# Side-chain swaps in a minibinder against a RelE/ParE family toxin

## The starting interface

The starting design, a 78-residue minibinder, laid its third and fourth helices against a largely helical surface of a type II toxin-antitoxin system RelE/ParE family toxin from Planococcus. All structures and binding changes described here were computational predictions, not laboratory observations.

Target sequence: MRKHEIVELGNMEAFQSMLLINAQQEQQTKKPGVWSSLLATYIRQREIISYNPYPESNEFEPDDEVPPSIKLLTRNIDPRFENELYRWGLQNFSVANYRIIFAVYDYYKVLLLHVFDKQYNNDVKREDIKPAELVYDEYLGQFPSKYR

Starting binder: MDKEKIEELLKLSYEEQQKEIKKLQESGMSFDDAAGYFAFLSIAFDKAIKKGDKKKAKEYESLMYLFLLYIFKIKENQ

In silico complex, binder last:
Amino acid sequence: MRKHEIVELGNMEAFQSMLLINAQQEQQTKKPGVWSSLLATYIRQREIISYNPYPESNEFEPDDEVPPSIKLLTRNIDPRFENELYRWGLQNFSVANYRIIFAVYDYYKVLLLHVFDKQYNNDVKREDIKPAELVYDEYLGQFPSKYR
Amino acid sequence: MDKEKIEELLKLSYEEQQKEIKKLQESGMSFDDAAGYFAFLSIAFDKAIKKGDKKKAKEYESLMYLFLLYIFKIKENQ
């Protein structure tokens, strides 16, 4: 299994900084909690995705690990990106219901495009997908794919 | 991430752990490596809590937060 390079785009650097800051704040209060757990889950699932970014990575992992929740986005997307955008669910019931939208680029890169807190129960809305599409479109313009 | 390194660190005093992690920092340990140590220790902490092993939970918690502090230093320097 070839390891993919994870490329952080859009608001992903800010998201990682927010997770780190919140987890550090829990450390200072001597109370590991939801942010420490969410950071650990993000890091672990990021590693799993780097080896297999597709929905099959939802399959059972070794004991005591939570597999990533990955789905292909099929609704509310620009037709140019049909069958190219996935969402990775990262949630903790107390604080957040994050979705990370990503694409697999040239079979050896995972482009993390956009993250948002999904505060609704329906399919991912167009307004939450569009920022990821803008970032992806910009990336494709800078780095034309060999396979498109 | 090296599980044998974690087992070695767990045998050390807190002050010795700080010195060893500082050596790792000075040798240029990557964000991904440091994050891997943190994530493994966080999972181990959760297991120790579920089993009621408070002593082991405290040991994991202390060490995982040393790695978290190191991760913060990497981000500050970027």

On binder helix 3, Ala35 and Ala39 rested against target Ile43, Phe38 against target Leu39 and Ala40, and Phe45 against target Pro32. Binder Asp32 and Lys47 formed salt bridges with target Arg46 and Asp64, respectively. On helix 4, Tyr65 met target Gln27 and Leu68 met target Ala23, while Ile71, Phe72 and Lys75 gathered around target Leu20.

## The surfaces around target Ala40 and Leu20

The first candidate swapped binder Ser42, which grazed target Ser36 and Ala40, to Ala. With this swap, the binder was predicted to grip the target worse than the reference, meaning the best design so far. It could not be placed reliably, so no contacts explained the loss.

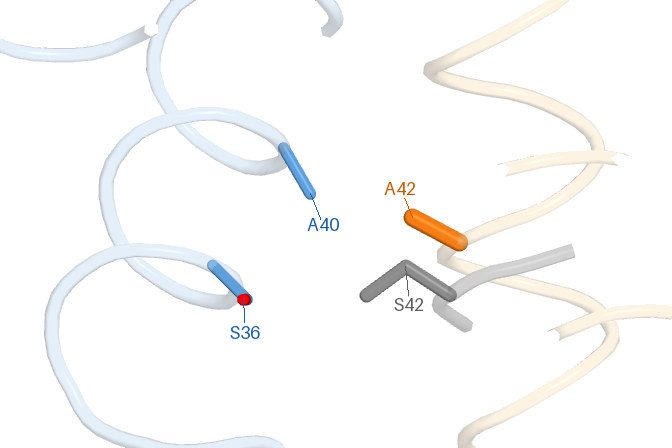
Binder Ser42 to Ala beside target Ser36 and Ala40, with the old side chain gray, the new one orange and target residues blue. The close-ups each come from a single predicted structure, whose polar contacts are dashed; the text follows the consensus of the predictions, so the two can differ.

Binder Ile71, which lay against target Leu20, was changed to Met. Upon this swap, the modelled complex formed more readily, and the candidate became the reference. Met71 kept the Leu20 contact, while helix 3 gained packing on target Ser36 and Ala40 and a hydrogen bond from Lys47 to the backbone of target Asp63. The flexible, unbranched side chain may have let both helices settle more closely.

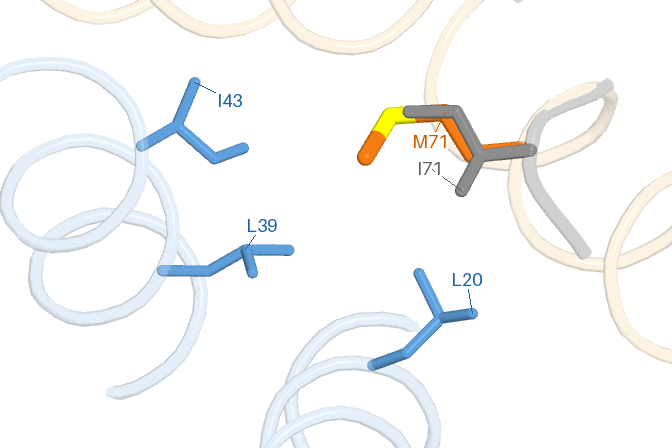
Binder Ile71 to Met, with target Leu20, Leu39 and Ile43.

The next candidate combined binder Phe31 to Lys, Ser42 to Asn and Met71 back to Ile. Phe31 had brushed target Leu20, Met71 had rested on it, and Ser42 had skimmed target Ser36, Ser37 and Ala40. These swaps were expected to weaken the complex greatly. No dependable binding geometry emerged, and the cost of undoing Met71 could not be separated from the other changes.

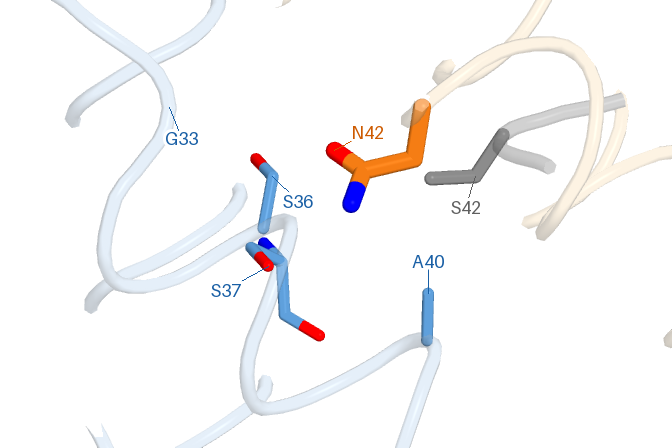
Binder Ser42 to Asn, with target Gly33, Ser36, Ser37 and Ala40.

Binder Phe38 to Met was paired with Met71 to Phe. Phe38 had covered target Ser36, Leu39, Ala40 and Ile43, and Met71 had touched target Leu20. With this pair, the predicted grip was far worse, and the binder's position was uncertain. Overall composition was unchanged, suggesting that the location of the aromatic ring mattered.

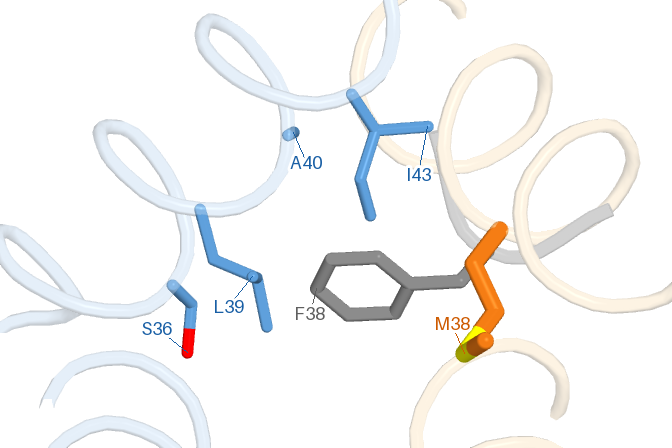
Binder Phe38 to Met, overlaid on the earlier design's pose, with target Ser36, Leu39, Ala40 and Ile43.

## Helix 3 beside target Ile43

Binder Ala35, in contact with target Ile43, was swapped to Met. The computed complex then formed less readily. Met35 still met Ile43, and binder Lys47 gained packing against target Asp64, so the contacts did not account for the decline.

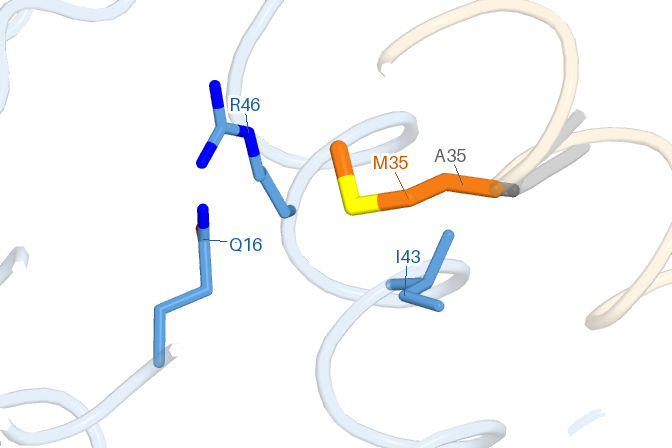
Binder Ala35 to Met, with target Gln16, Ile43 and Arg46.

Binder Gly36, which only just reached target Ile43, was changed to Leu. This swap was expected to strengthen the complex and was carried forward. Leu36 leaned on target Glu47, probably using the aliphatic part of that side chain. Replacing a flexible glycine may also have steadied helix 3.

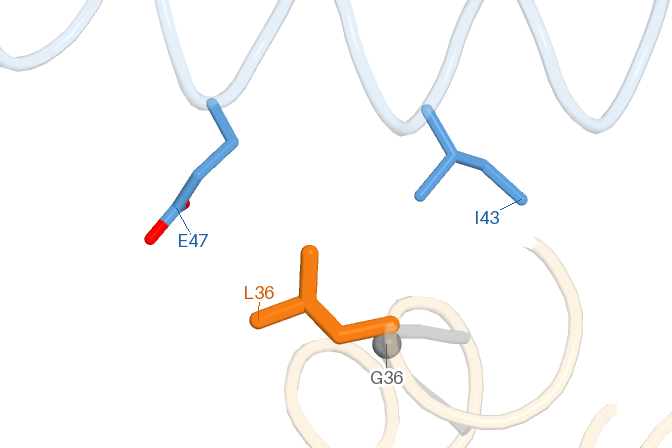
Binder Gly36 to Leu, with target Ile43 and Glu47.

## The stretch from target Leu20 to Ala40

Binder Glu61, which sat against the target's loop residue Pro32, was swapped to Tyr. With Tyr61, the binder was predicted to grip far worse. Yet the tyrosine touched target Gln27, Lys30 and Pro32 and hydrogen-bonded to the Gln27 backbone. These added contacts left the loss unexplained.

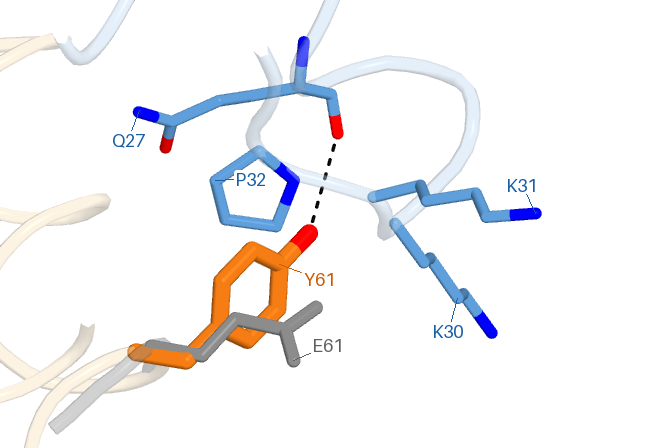
Binder Glu61 to Tyr, with target Gln27, Lys30, Lys31 and Pro32.

Binder Phe38, spanning target Ser36, Leu39, Ala40 and Ile43, was changed to Leu on its own. Upon this swap, the modelled complex formed far less readily, with no well-defined arrangement. Hydrophobicity alone seemed insufficient here, perhaps because leucine could not cover the patch as a broad, flat ring did.

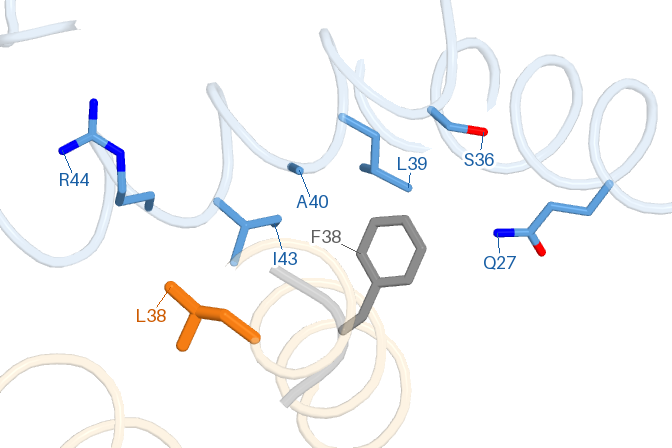
Binder Phe38 to Leu, with target residues including Ser36, Leu39, Ala40 and Ile43.

Binder Tyr65 to Trp came together with Leu69 to Asp. Tyr65 had rested on target Gln27, whereas Leu69 had no consistent partner. The pair was expected to strengthen the complex, and both entered the reference. Trp65 covered target Glu26, Gln27 and Pro32 and made a backbone hydrogen bond to Gln27, which Asp69 only grazed. Binder Met71 and Lys75 lost their packing against target Leu20. The larger indole ring offered a plausible reason for the gain, although neither swap was tested alone.

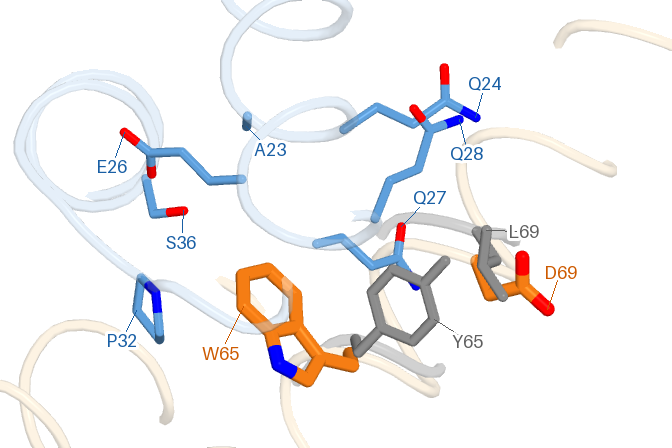
Binder Tyr65 to Trp and Leu69 to Asp, with target residues including Glu26, Gln27 and Pro32.

Another candidate changed binder Glu61 to Gln and Phe72 to Met. Glu61 had contacted target Pro32, and Phe72 target Leu20 and Gln24. With both swaps, the computed grip was worse. Met72 kept the ring's partners, but Gln61 had no lasting contact. Elsewhere, packing shifted around target Arg44 and grew at Leu20 and Gln24, while hydrogen bonds to target Ser37 and Asp63 disappeared. The losses may have outweighed the gains.

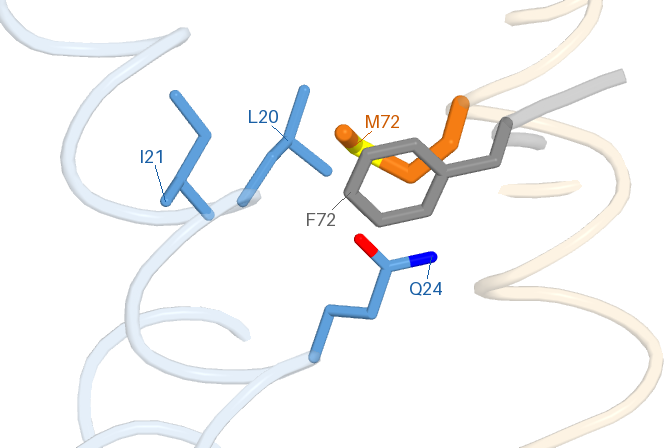
Binder Phe72 to Met, with target Leu20, Ile21 and Gln24.

Binder Phe38 to Ile, Trp65 to Ser and Met71 to Ile were tested together. Phe38 had covered the patch around target Leu39, Trp65 had spanned target Glu26, Gln27 and Pro32, and Met71 had brushed target Leu20 and Ile43. The combination was expected to weaken the complex severely and gave no trustworthy placement. Removing two interface rings at once was a likely cause.

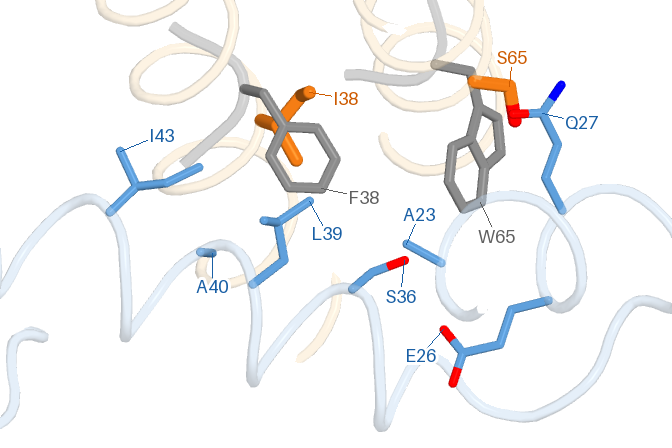
Binder Trp65 to Ser and Phe38 to Ile, with target residues including Glu26, Gln27, Leu39 and Ala40.

## The target helix from Ser36 to Arg46 and its surroundings

Binder Ala35, resting on target Ile43, was swapped to Arg. Upon this change, the predicted complex formed far less readily. Arg35 still touched Ile43 but brought its positive charge close to target Arg46, whose salt bridge with binder Asp32 was lost. Charge repulsion probably contributed.

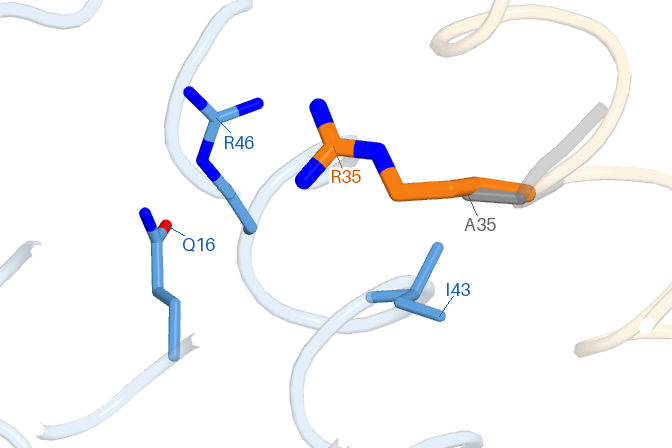
Binder Ala35 to Arg, with target Gln16, Ile43 and Arg46.

Binder Ser42 to Tyr was combined with Glu61 to Gln. Ser42 had lightly touched target Ser36, Ser37 and Ala40, and Glu61 had met target Pro32. With these swaps, the binder was predicted to grip about the same, and the reference stood. Tyr42 pressed against the residues serine had skimmed, while Gln61 kept Pro32 and hydrogen-bonded to the backbone of target Lys30. Binder Met71 regained packing on target Leu20, but binder Asp46 lost its hydrogen bond to target Ser37, possibly offsetting the gains.

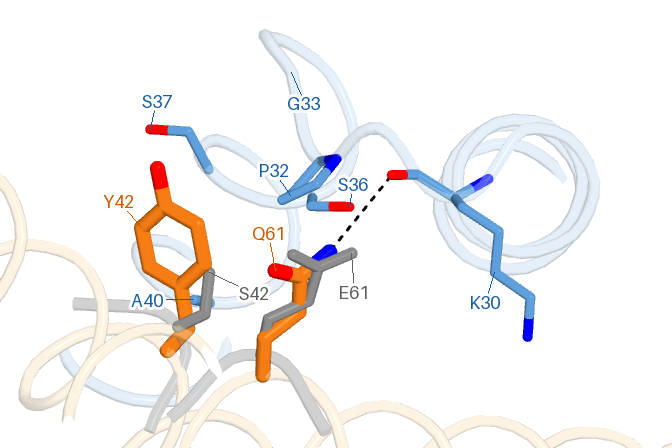
Binder Ser42 to Tyr and Glu61 to Gln, with target residues including Lys30, Pro32, Ser36, Ser37 and Ala40.

The next candidate joined binder Ala35 to Met, Ser42 to Tyr and Phe72 to Met. On the target, Ala35 had contacted Ile43, Ser42 had grazed Ser36, Ser37 and Ala40, and Phe72 had met Leu20 and Gln24. Together the swaps were expected to strengthen the complex, and all were kept.

Both methionines retained their predecessors' partners, and Tyr42 turned glancing contacts into packing. Binder Leu68 gained target Gln24, and binder Met71 and Lys75 returned to target Leu20, although hydrogen bonds to target Gln27, Ser37 and Asp63 were lost. Each swap had earlier appeared in a losing or neutral candidate, so the benefit apparently depended on the surrounding residues.

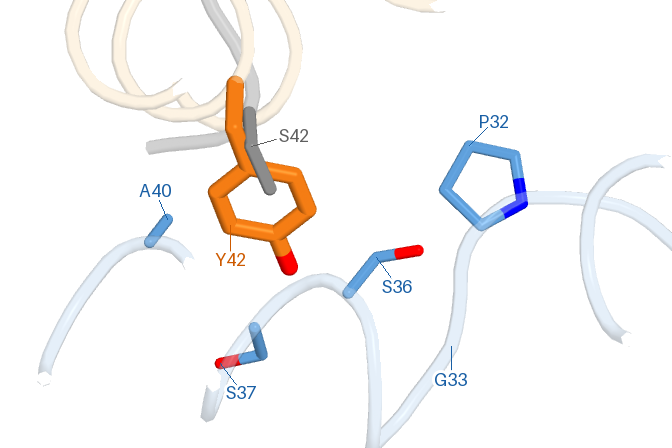
Binder Ser42 to Tyr, with target Pro32, Gly33, Ser36, Ser37 and Ala40.

Binder Ala39 to Trp, Lys47 to Asn and Met72 to Glu followed. On the target, Ala39 had lain against Ala40 and Ile43, Lys47 had brushed Asp63, and Met72 had touched Leu20 and Gln24. With this set, the modelled grip was worse. Trp39 also reached target Arg44, and binder Phe38 and Leu68 gained packing, but Asn47 had no steady partner and Glu72 lost target Leu20. A carboxylate near that nonpolar side chain may have been costly, though its effect was not isolated.

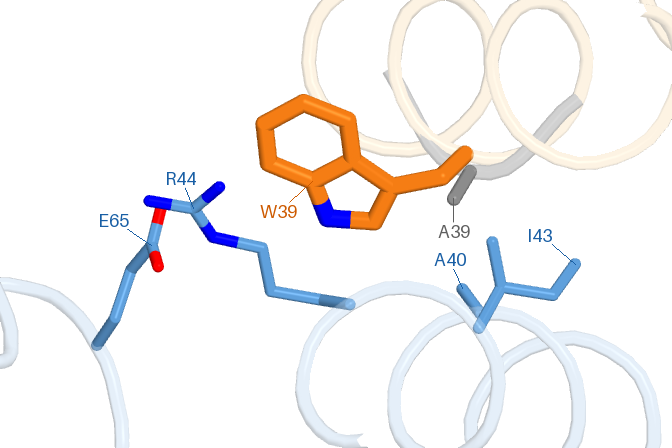
Binder Ala39 to Trp, with target Ala40, Ile43, Arg44 and Glu65.

Binder Met35 to Phe was paired with Leu68 to Ser. Met35 had contacted target Ile43, and Leu68 target Ala23 and Gln24. Upon these swaps, the computed complex formed far less readily, and its geometry was unresolved. Crowding by the rigid ring, loss of the leucine's nonpolar surface, or both could have been responsible.

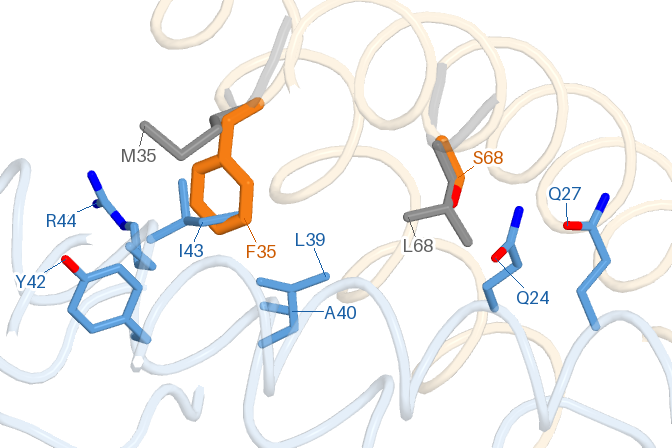
Binder Met35 to Phe and Leu68 to Ser, overlaid on the earlier design's pose, with target residues including Gln24, Gln27, Leu39 and Ile43.

Binder Phe38, seated on target Leu39 and Ala40, was swapped to Asp. This change was expected to weaken the complex greatly. Asp38 scarcely reached Leu39. Binder Trp65 lost target Glu26 and Pro32 and replaced binder Leu68 at target Gln24, while helix 3 gained packing on target Arg44. A short, charged side chain probably suited this nonpolar patch poorly, with effects spreading across both helices.

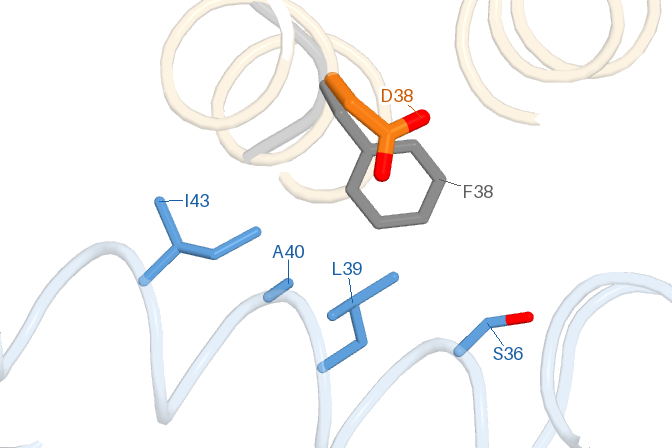
Binder Phe38 to Asp, with target Ser36, Leu39, Ala40 and Ile43.

## The whole interface

The best design carried Ala35 to Met, Gly36 to Leu, Ser42 to Tyr, Tyr65 to Trp, Leu69 to Asp, Ile71 to Met and Phe72 to Met. It was predicted to bind far better than the starting design, through a confidently modelled interface.

Final binder: MDKEKIEELLKLSYEEQQKEIKKLQESGMSFDDAMLYFAFLYIAFDKAIKKGDKKKAKEYESLMWLFLDYMMKIKENQ

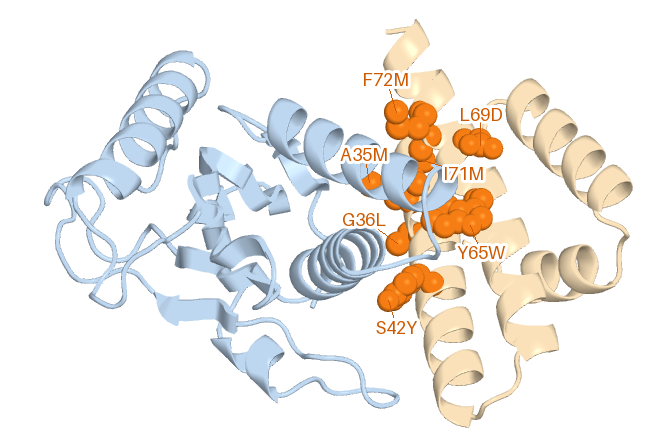
The final complex, with the target pale blue, the binder pale orange and side chains that differ from the start as orange spheres.

The predictions favored a mostly nonpolar face across binder helices 3 and 4. The clearest preference was for Phe38 over target Leu39 and Ala40, since every candidate replacing it fared far worse. Leu36 against target Glu47 and Met71 beside target Leu20 each helped as single swaps. Other choices were favored only as parts of combinations: Trp65 across target Glu26, Gln27 and Pro32 alongside binder Asp69, Tyr42 over target Ser36, Ser37 and Ala40, and flexible Met35 and Met72 against target Ile43 and Leu20, respectively. The best design also retained Leu68 against target Ala23 and the salt bridge from Asp32 to target Arg46.

The predictions disfavored smaller or charged residues at binder position 38, positive charge at position 35 near target Arg46, and Tyr at position 61. With less certainty, because other swaps accompanied them, they also argued against Ser at positions 65 and 68 and Glu at position 72.